The starting design is a nanobody modeled against a GIY-YIG domain-containing protein.

Target sequence: MAFTYMLRCADGTFYTGWTVDINMRLAAHNAGKAARYTRCRLPVELVYYEEFPEQNAARKREAAIKKMSRRQKERLVKSDYEL

Starting nanobody: QLQLVESGGGLVQAGGSMRLSCAASGFIEYTAVGWHRQAPGKQRELVAKIRLESTSYDDSVKGRFTISRDNTKNTVYLQMNSLKVEDTAVYYCAALLYYNGERNEYWGQGTQVTVSS

Backbone model:
């Protein structure tokens, strides 16, 4: 079981990653122990995630999201709020 | 499968206060969670929603209702103040999760709120 996720950083930019444990990964980001990009842009907020049965699927989704424009990423975030 | 259970409903006089709880069986800390309500003979409507620190409210409840989250209890709350008879409805908790390319909505069974004059 794995996850692809997006964070909104303090400067309003997005960070995309994958993990097997969202709680641990988000805590690591906000503690400044995960990535240089997010360390300089704290705090970060989880704004999208998607679960997959396997790590390869999550990695492929991460790569696909990283290729998206800002507008495309905003659409993913907006769709998560269309409850 | 994620399960949501609402509680805290009941009978209250107009002007009174009540807090609803939505307890989740699984991970919801980073999930968009919403409170909806359905009055007799009316369509279900979104009342409030929360994701992390971001909240939004229907205009009819702004200033009276507050949605909040307690991650240590895996629970989302709806604090309802200055209740009106028109707030009488069944209140439902809902969460949105994405799985393997699919958008999945999870709904609780609802809790009755009755506001008497």
């Amino acid at each position: 079981m794995a996850f692809t996720y997006m964070l909104r950083c303090a400067d309003g930019t997005f960070y995309t990653g994958w993990t097997v444990d969202i709680n641990m990964r988000l805590a690591a980001h906000n503690a400044g122990k995960a990535a240089r990009y997010t360390r300089c842009r704290l705090p970060v907020e989880l704004v999208y995630y998607e679960e997959f049965p396997e790590q390869n699927a999550a990695r492929k989704r991460e790569a696909a999201i990283k290729k998206m424009s800002r507008r495309q990423k905003e659409r993913l975030v907006k769709s998560d709020y269309e409850l | 499968q994620l399960q949501l259970v609402e509680s805290g409903g009941g009978l209250v006089q107009a002007g009174g206060s009540m807090r609803l709880s939505c307890a989740a069986s699984g991970f919801i800390e980073y999930t968009a969670v919403g409170w909806h309500r359905q009055a007799p003979g009316k369509q279900r409507e979104l009342v409030a929603k929360i994701r992390l620190e971001s909240t939004s409210y229907d205009d009819s409840v702004k200033g009276r209702f507050t949605i909040s989250r307690d991650n240590t209890k895996n629970t989302v709350y709806l604090q309802m103040n200055s209740l009106k008879v028109e707030d009488t409805a069944v209140y439902y908790c809902a969460a949105l999760l994405y799985y393997n390319g699919e958008r999945n909505e999870y709904w609780g069974q609802g809790t009755q709120v009755t506001v008497s004059s």

The binder's CDR3 loop runs along the target strand from Y48 to F52 and reaches the tail around D80. CDR2 meets target L46, V47, D80 and Y81, while CDR1 rests on target I22 and N23. Numbering is sequential along each chain, not by an antibody scheme.

All structures here are computed, so every effect on binding is a prediction rather than a measurement. Each mutant is made from the best design so far and compared with it, and its swaps carry forward only where stated.

## Positions 51 and 95

Binder R51 forms a salt bridge with target D80 and contacts V47 and Y81; binder A95 grazes target L83. Does swapping R to G at position 51 and A to M at position 95 reduce binding?

Result: Yes, predicted binding falls. No reliable pose emerges. Losing the arginine's contacts is a plausible cause, but either swap could be responsible.

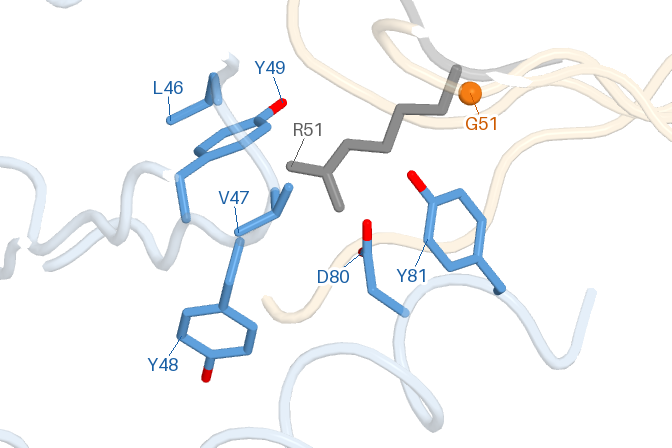
R to G at position 51, overlaid on the earlier pose, with the old residue gray, the new one orange, and target residues including V47, D80 and Y81 blue. Here and below, any dashes link polar atoms that lie close in one sampled model; the text follows the consensus of the predictions, so the two can differ.

## Positions 27 and 100

Binder F27 rests on target I22 and N23; binder N100 pairs backbones with target E51 and touches P53. True or false: F to N at position 27 with N to K at position 100 strengthens binding?

Result: False; modeled binding gets weaker. The mutant cannot be placed with confidence, so the cause stays open.

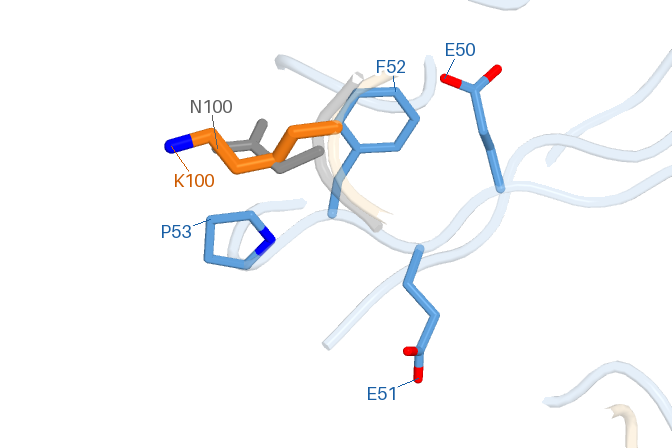
N to K at position 100, with target E50 through P53.

## Leucine at position 34

Binder G34 just brushes target L83. Does the mutant with G to L at position 34 bind more tightly than the best design so far?

Result: No, it is predicted to bind less tightly. Its pose is uncertain, though leucine may be too bulky here.

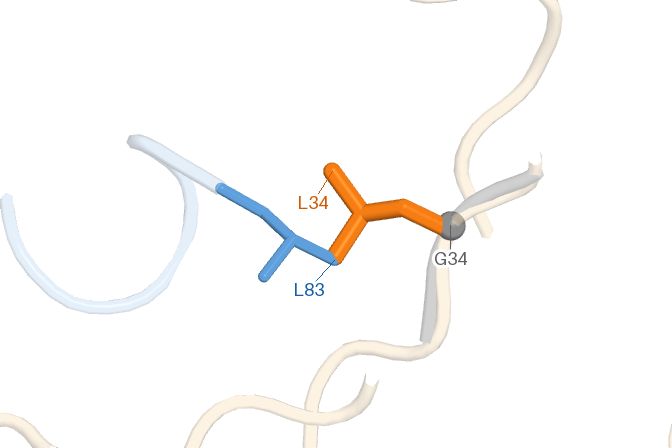
G to L at position 34, overlaid on the earlier pose, with target L83.

## Serine at position 34

The same glycine sits at the edge of target L83. Does G to S at position 34 reduce binding?

Result: No, computed binding holds. Serine also skims L83, although binder Y98 loses its hydrogen bond to the target S79 backbone. A small side chain seems to fit where leucine does not.

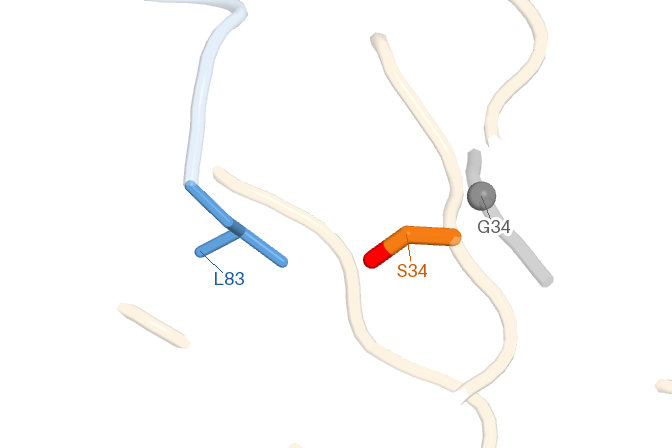
G to S at position 34, with target L83.

## Positions 32 and 98

Binder A32 lightly touches target D80, Y81 and L83. Binder Y98 lies against target Y48, E50 and D80, and hydrogen-bonds to E51, S79 and D80. True or false: A to V at position 32 with Y to H at position 98 strengthens binding?

Result: True, predicted binding improves, and both swaps carry forward. Valine packs against target Y81 and L83. Histidine keeps the tyrosine's packing and bonds to E51 and D80, while binder R103 picks up the target S79 backbone. Better nonpolar contact may help, but neither swap is tested alone.

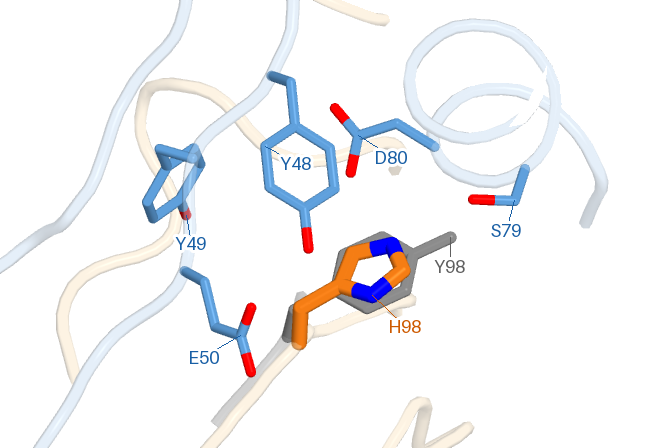
Y to H at position 98, with target Y48, E50, S79 and D80.

## Positions 98 and 99

Binder H98 contacts target Y48, E50, E51 and D80; binder Y99 lies on target E51 and P53. Does the mutant with H to N at position 98 and Y to R at position 99 bind more tightly?

Result: No, less tightly in the model. Arginine gains a salt bridge with target E51, but asparagine no longer packs against D80, and binder N100 leaves target P53. The lost packing may outweigh the new charge pair.

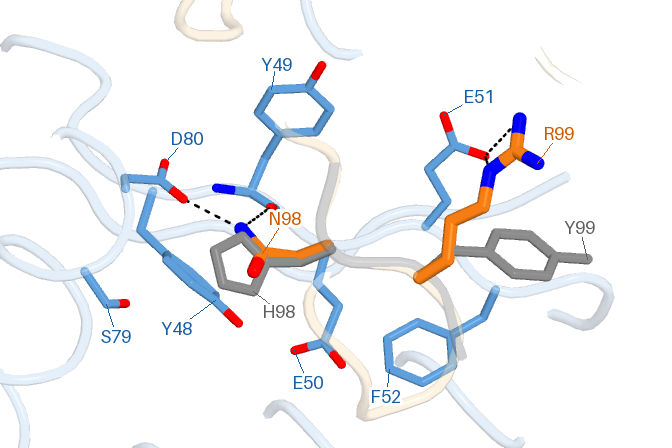
H to N at position 98 and Y to R at position 99, with target Y48, E50, E51 and D80.

## Tyrosine at position 103

Binder R103 hydrogen-bonds to the backbone of target S79 and E82. Does R to Y at position 103 reduce binding?

Result: Yes, predicted binding drops sharply, with no dependable pose. Tyrosine probably cannot match the way arginine's flexible side chain donates hydrogen bonds to backbone carbonyls.

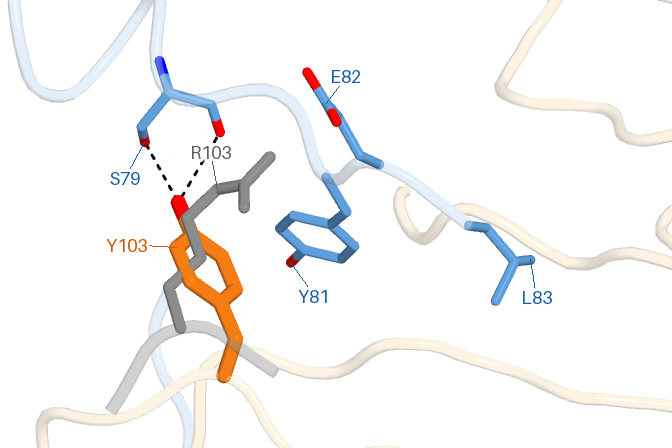
R to Y at position 103, with target S79, Y81, E82 and L83.

## Positions 29 and 94

Binder E29 hydrogen-bonds to target N23; binder A94 hardly reaches target L83. True or false: E to H at position 29 with A to F at position 94 strengthens binding?

Result: False; computed binding weakens. Histidine only grazes N23, phenylalanine finds no lasting target contact, and binder K49 and R51 lose bonds to the backbone of target Y81 and L46, respectively. These losses may explain the drop, with either swap responsible.

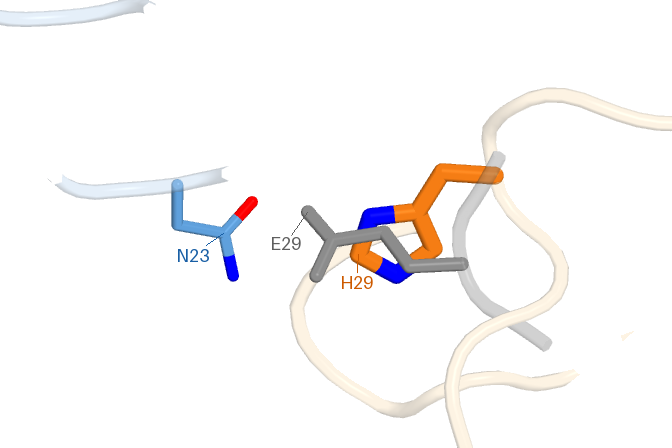
E to H at position 29, with target N23.

## Tryptophan at position 103

Binder R103 holds the target backbone at S79 and E82. Does the mutant with R to W at position 103 bind more tightly?

Result: No, it is expected to bind far less tightly, and its placement is unresolved. Both aromatic replacements fare badly, suggesting that bulk cannot replace arginine's charge and hydrogen bonding.

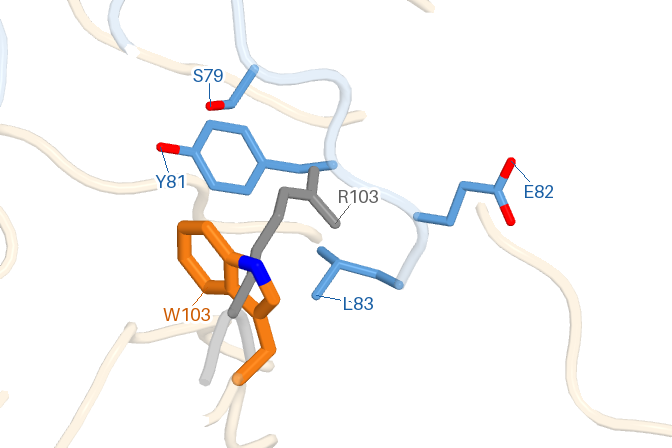
R to W at position 103, with target S79, Y81, E82 and L83.

## Position 33

Binder V33 makes marginal contact with target L83. Does V to W at position 33 reduce binding?

Result: No, modeled binding holds, despite lost hydrogen bonds to target N23 and L46. Tryptophan's contact with L83 is also marginal, so its extra bulk probably lies outside the interface.

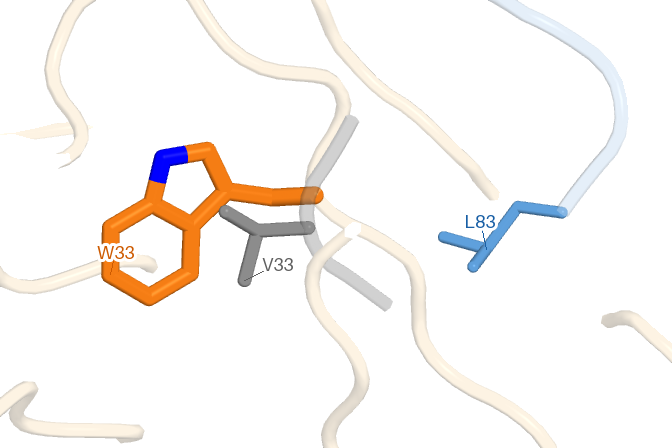
V to W at position 33, with target L83.

## Positions 97 and 102

Binder L97 now only brushes target Y49, and binder E102 skims target E50. True or false: L to R at position 97 with E to L at position 102 strengthens binding?

Result: True, predicted binding improves, and both swaps are kept. Arginine has no consistent partner and leucine merely skims E50, though binder H98 gains a hydrogen bond to target S79. Direct contacts explain little; a more positive loop may suit the target's acidic E50 and E51.

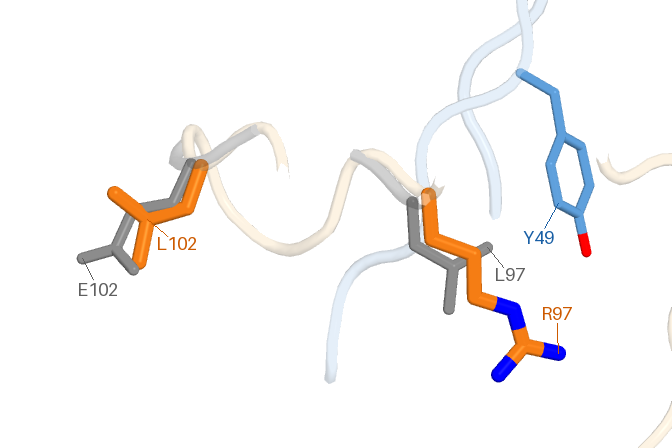
L to R at position 97 and E to L at position 102, with target Y49.

## Positions 51 and 100

Binder R51 bonds to target V47 and forms a salt bridge with D80; binder N100 contacts target E51, F52 and P53. Does the mutant with R to N at position 51 and N to L at position 100 bind more tightly?

Result: No, computed binding is far weaker. Asparagine only grazes target D80 and Y81, while leucine keeps E51 and P53 but loses F52. The missing arginine is a likely cause, though the swaps are not separated.

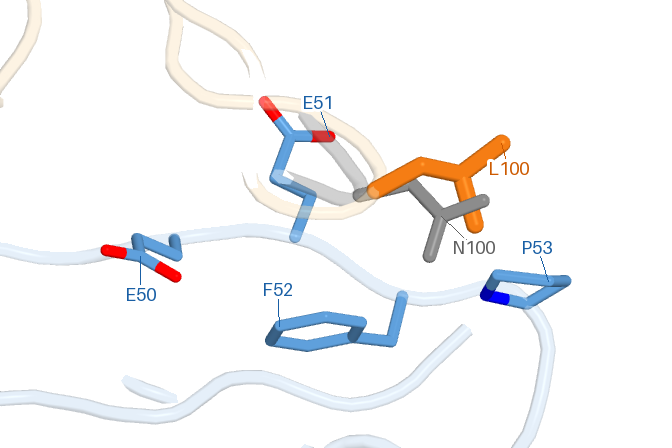
N to L at position 100, with target E50 through P53.

## Positions 32 and 96

Binder V32 sits against target Y81 and L83, and binder L96 against target D80 and Y81. Does V to L at position 32 with L to F at position 96 reduce binding?

Result: No, predicted binding is essentially unchanged. Leucine adds contact with target E82, while phenylalanine moves to L83. The larger side chains appear to redistribute packing without improving it.

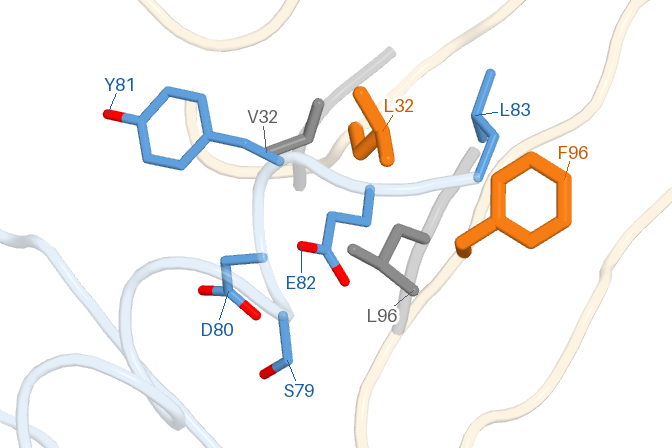
V to L at position 32 and L to F at position 96, with target S79 through L83.

## Position 101

The backbone of binder G101 hydrogen-bonds to target E50. True or false: G to I at position 101 strengthens binding?

Result: False; modeled binding gets weaker. Isoleucine reaches target F52 and R61, but the E50 bond goes, and binder H98 loses its bond to target S79 and packing against D80. The loop may need glycine's flexibility.

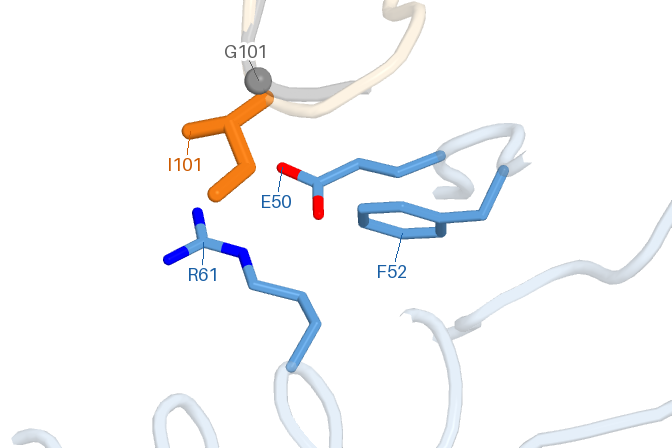
G to I at position 101, with target E50, F52 and R61.

## Position 31

Binder T31 has no persistent contact with the target. Does the mutant with T to Y at position 31 bind more tightly?

Result: Yes, it is predicted to bind more tightly, and the swap is kept. Tyrosine only brushes target Y49, but the nanobody shifts. Binder Y30 trades target N23 and L46 for F3 and a backbone hydrogen bond to Y49, and binder E29 regains target N23. The benefit is probably indirect.

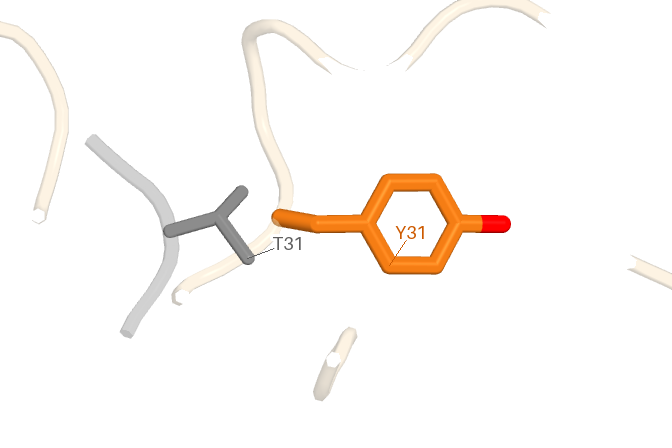
T to Y at position 31, with no target residue near enough to draw.

## Position 56

Binder S56 lightly touches target L83. Does S to I at position 56 reduce binding?

Result: Yes, computed binding declines. Isoleucine grazes target Y81, binder V32 and H36 move from Y81 to target L83, and the bond to target N23 disappears. Disturbed packing around Y81 may be the cost.

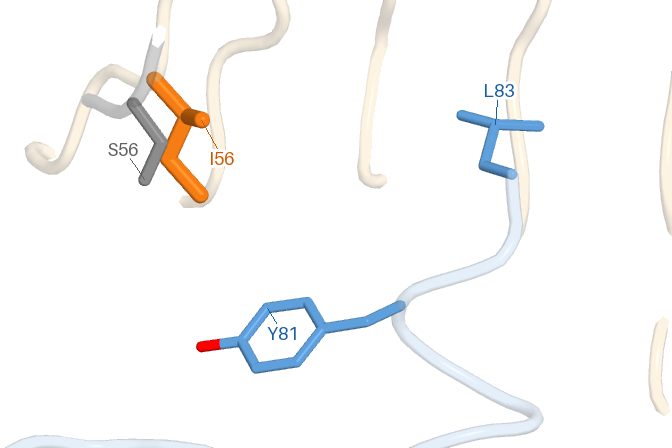
S to I at position 56, with target Y81 and L83.

## Position 100

Binder N100 pairs backbones with target E51 and rests on P53. True or false: N to S at position 100 strengthens binding?

Result: False; predicted binding weakens. Serine keeps the backbone pairing but loses P53, perhaps because it is too short. Hydrogen bonds to target V47 and Y81 also disappear elsewhere.

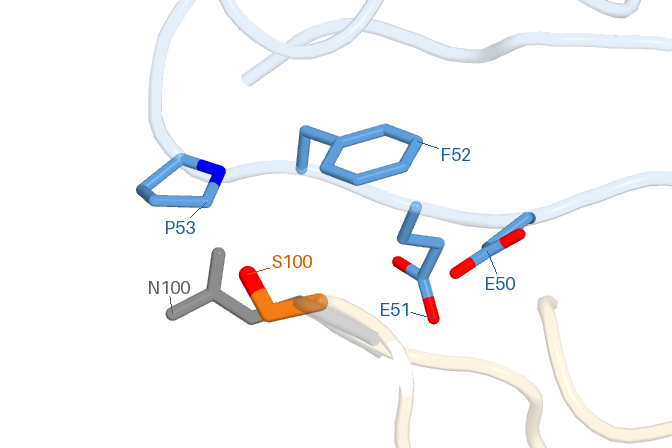
N to S at position 100, with target E50 through P53.

## What the target wants

The best design overall carries V32, H98, R97, L102 and Y31, and is predicted to bind far better than the start.

Its sequence: QLQLVESGGGLVQAGGSMRLSCAASGFIEYYVVGWHRQAPGKQRELVAKIRLESTSYDDSVKGRFTISRDNTKNTVYLQMNSLKVEDTAVYYCAALRHYNGLRNEYWGQGTQVTVSS

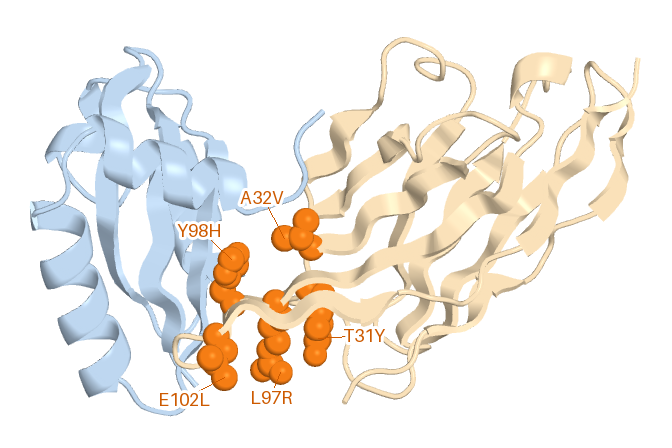
The final complex, with the target pale blue, the binder pale orange, and side chains that differ from the start as orange spheres.

The predictions favor a binder that holds both the target strand around E51 and the tail around D80 and Y81. Arginine suits binder position 103, where it bonds to the target backbone. It also seems to suit position 51, bridging target V47 and D80, although that evidence comes from paired swaps.

Along the strand, the models favor binder H98, Y99 and N100 for packing and backbone pairing, followed by a flexible G101. Binder R97 and L102 help as a pair, and R97 forms a salt bridge with target E51 in the final pose. Nonpolar binder V32 and L96 cover target Y81, while tyrosine at binder position 31 appears to improve how the nanobody sits.

The predictions argue against aromatics at binder position 103, leucine at 34, isoleucine at 56 or 101, and serine at 100. Extra bulk at 33, or at 32 and 96 together, brings no expected gain.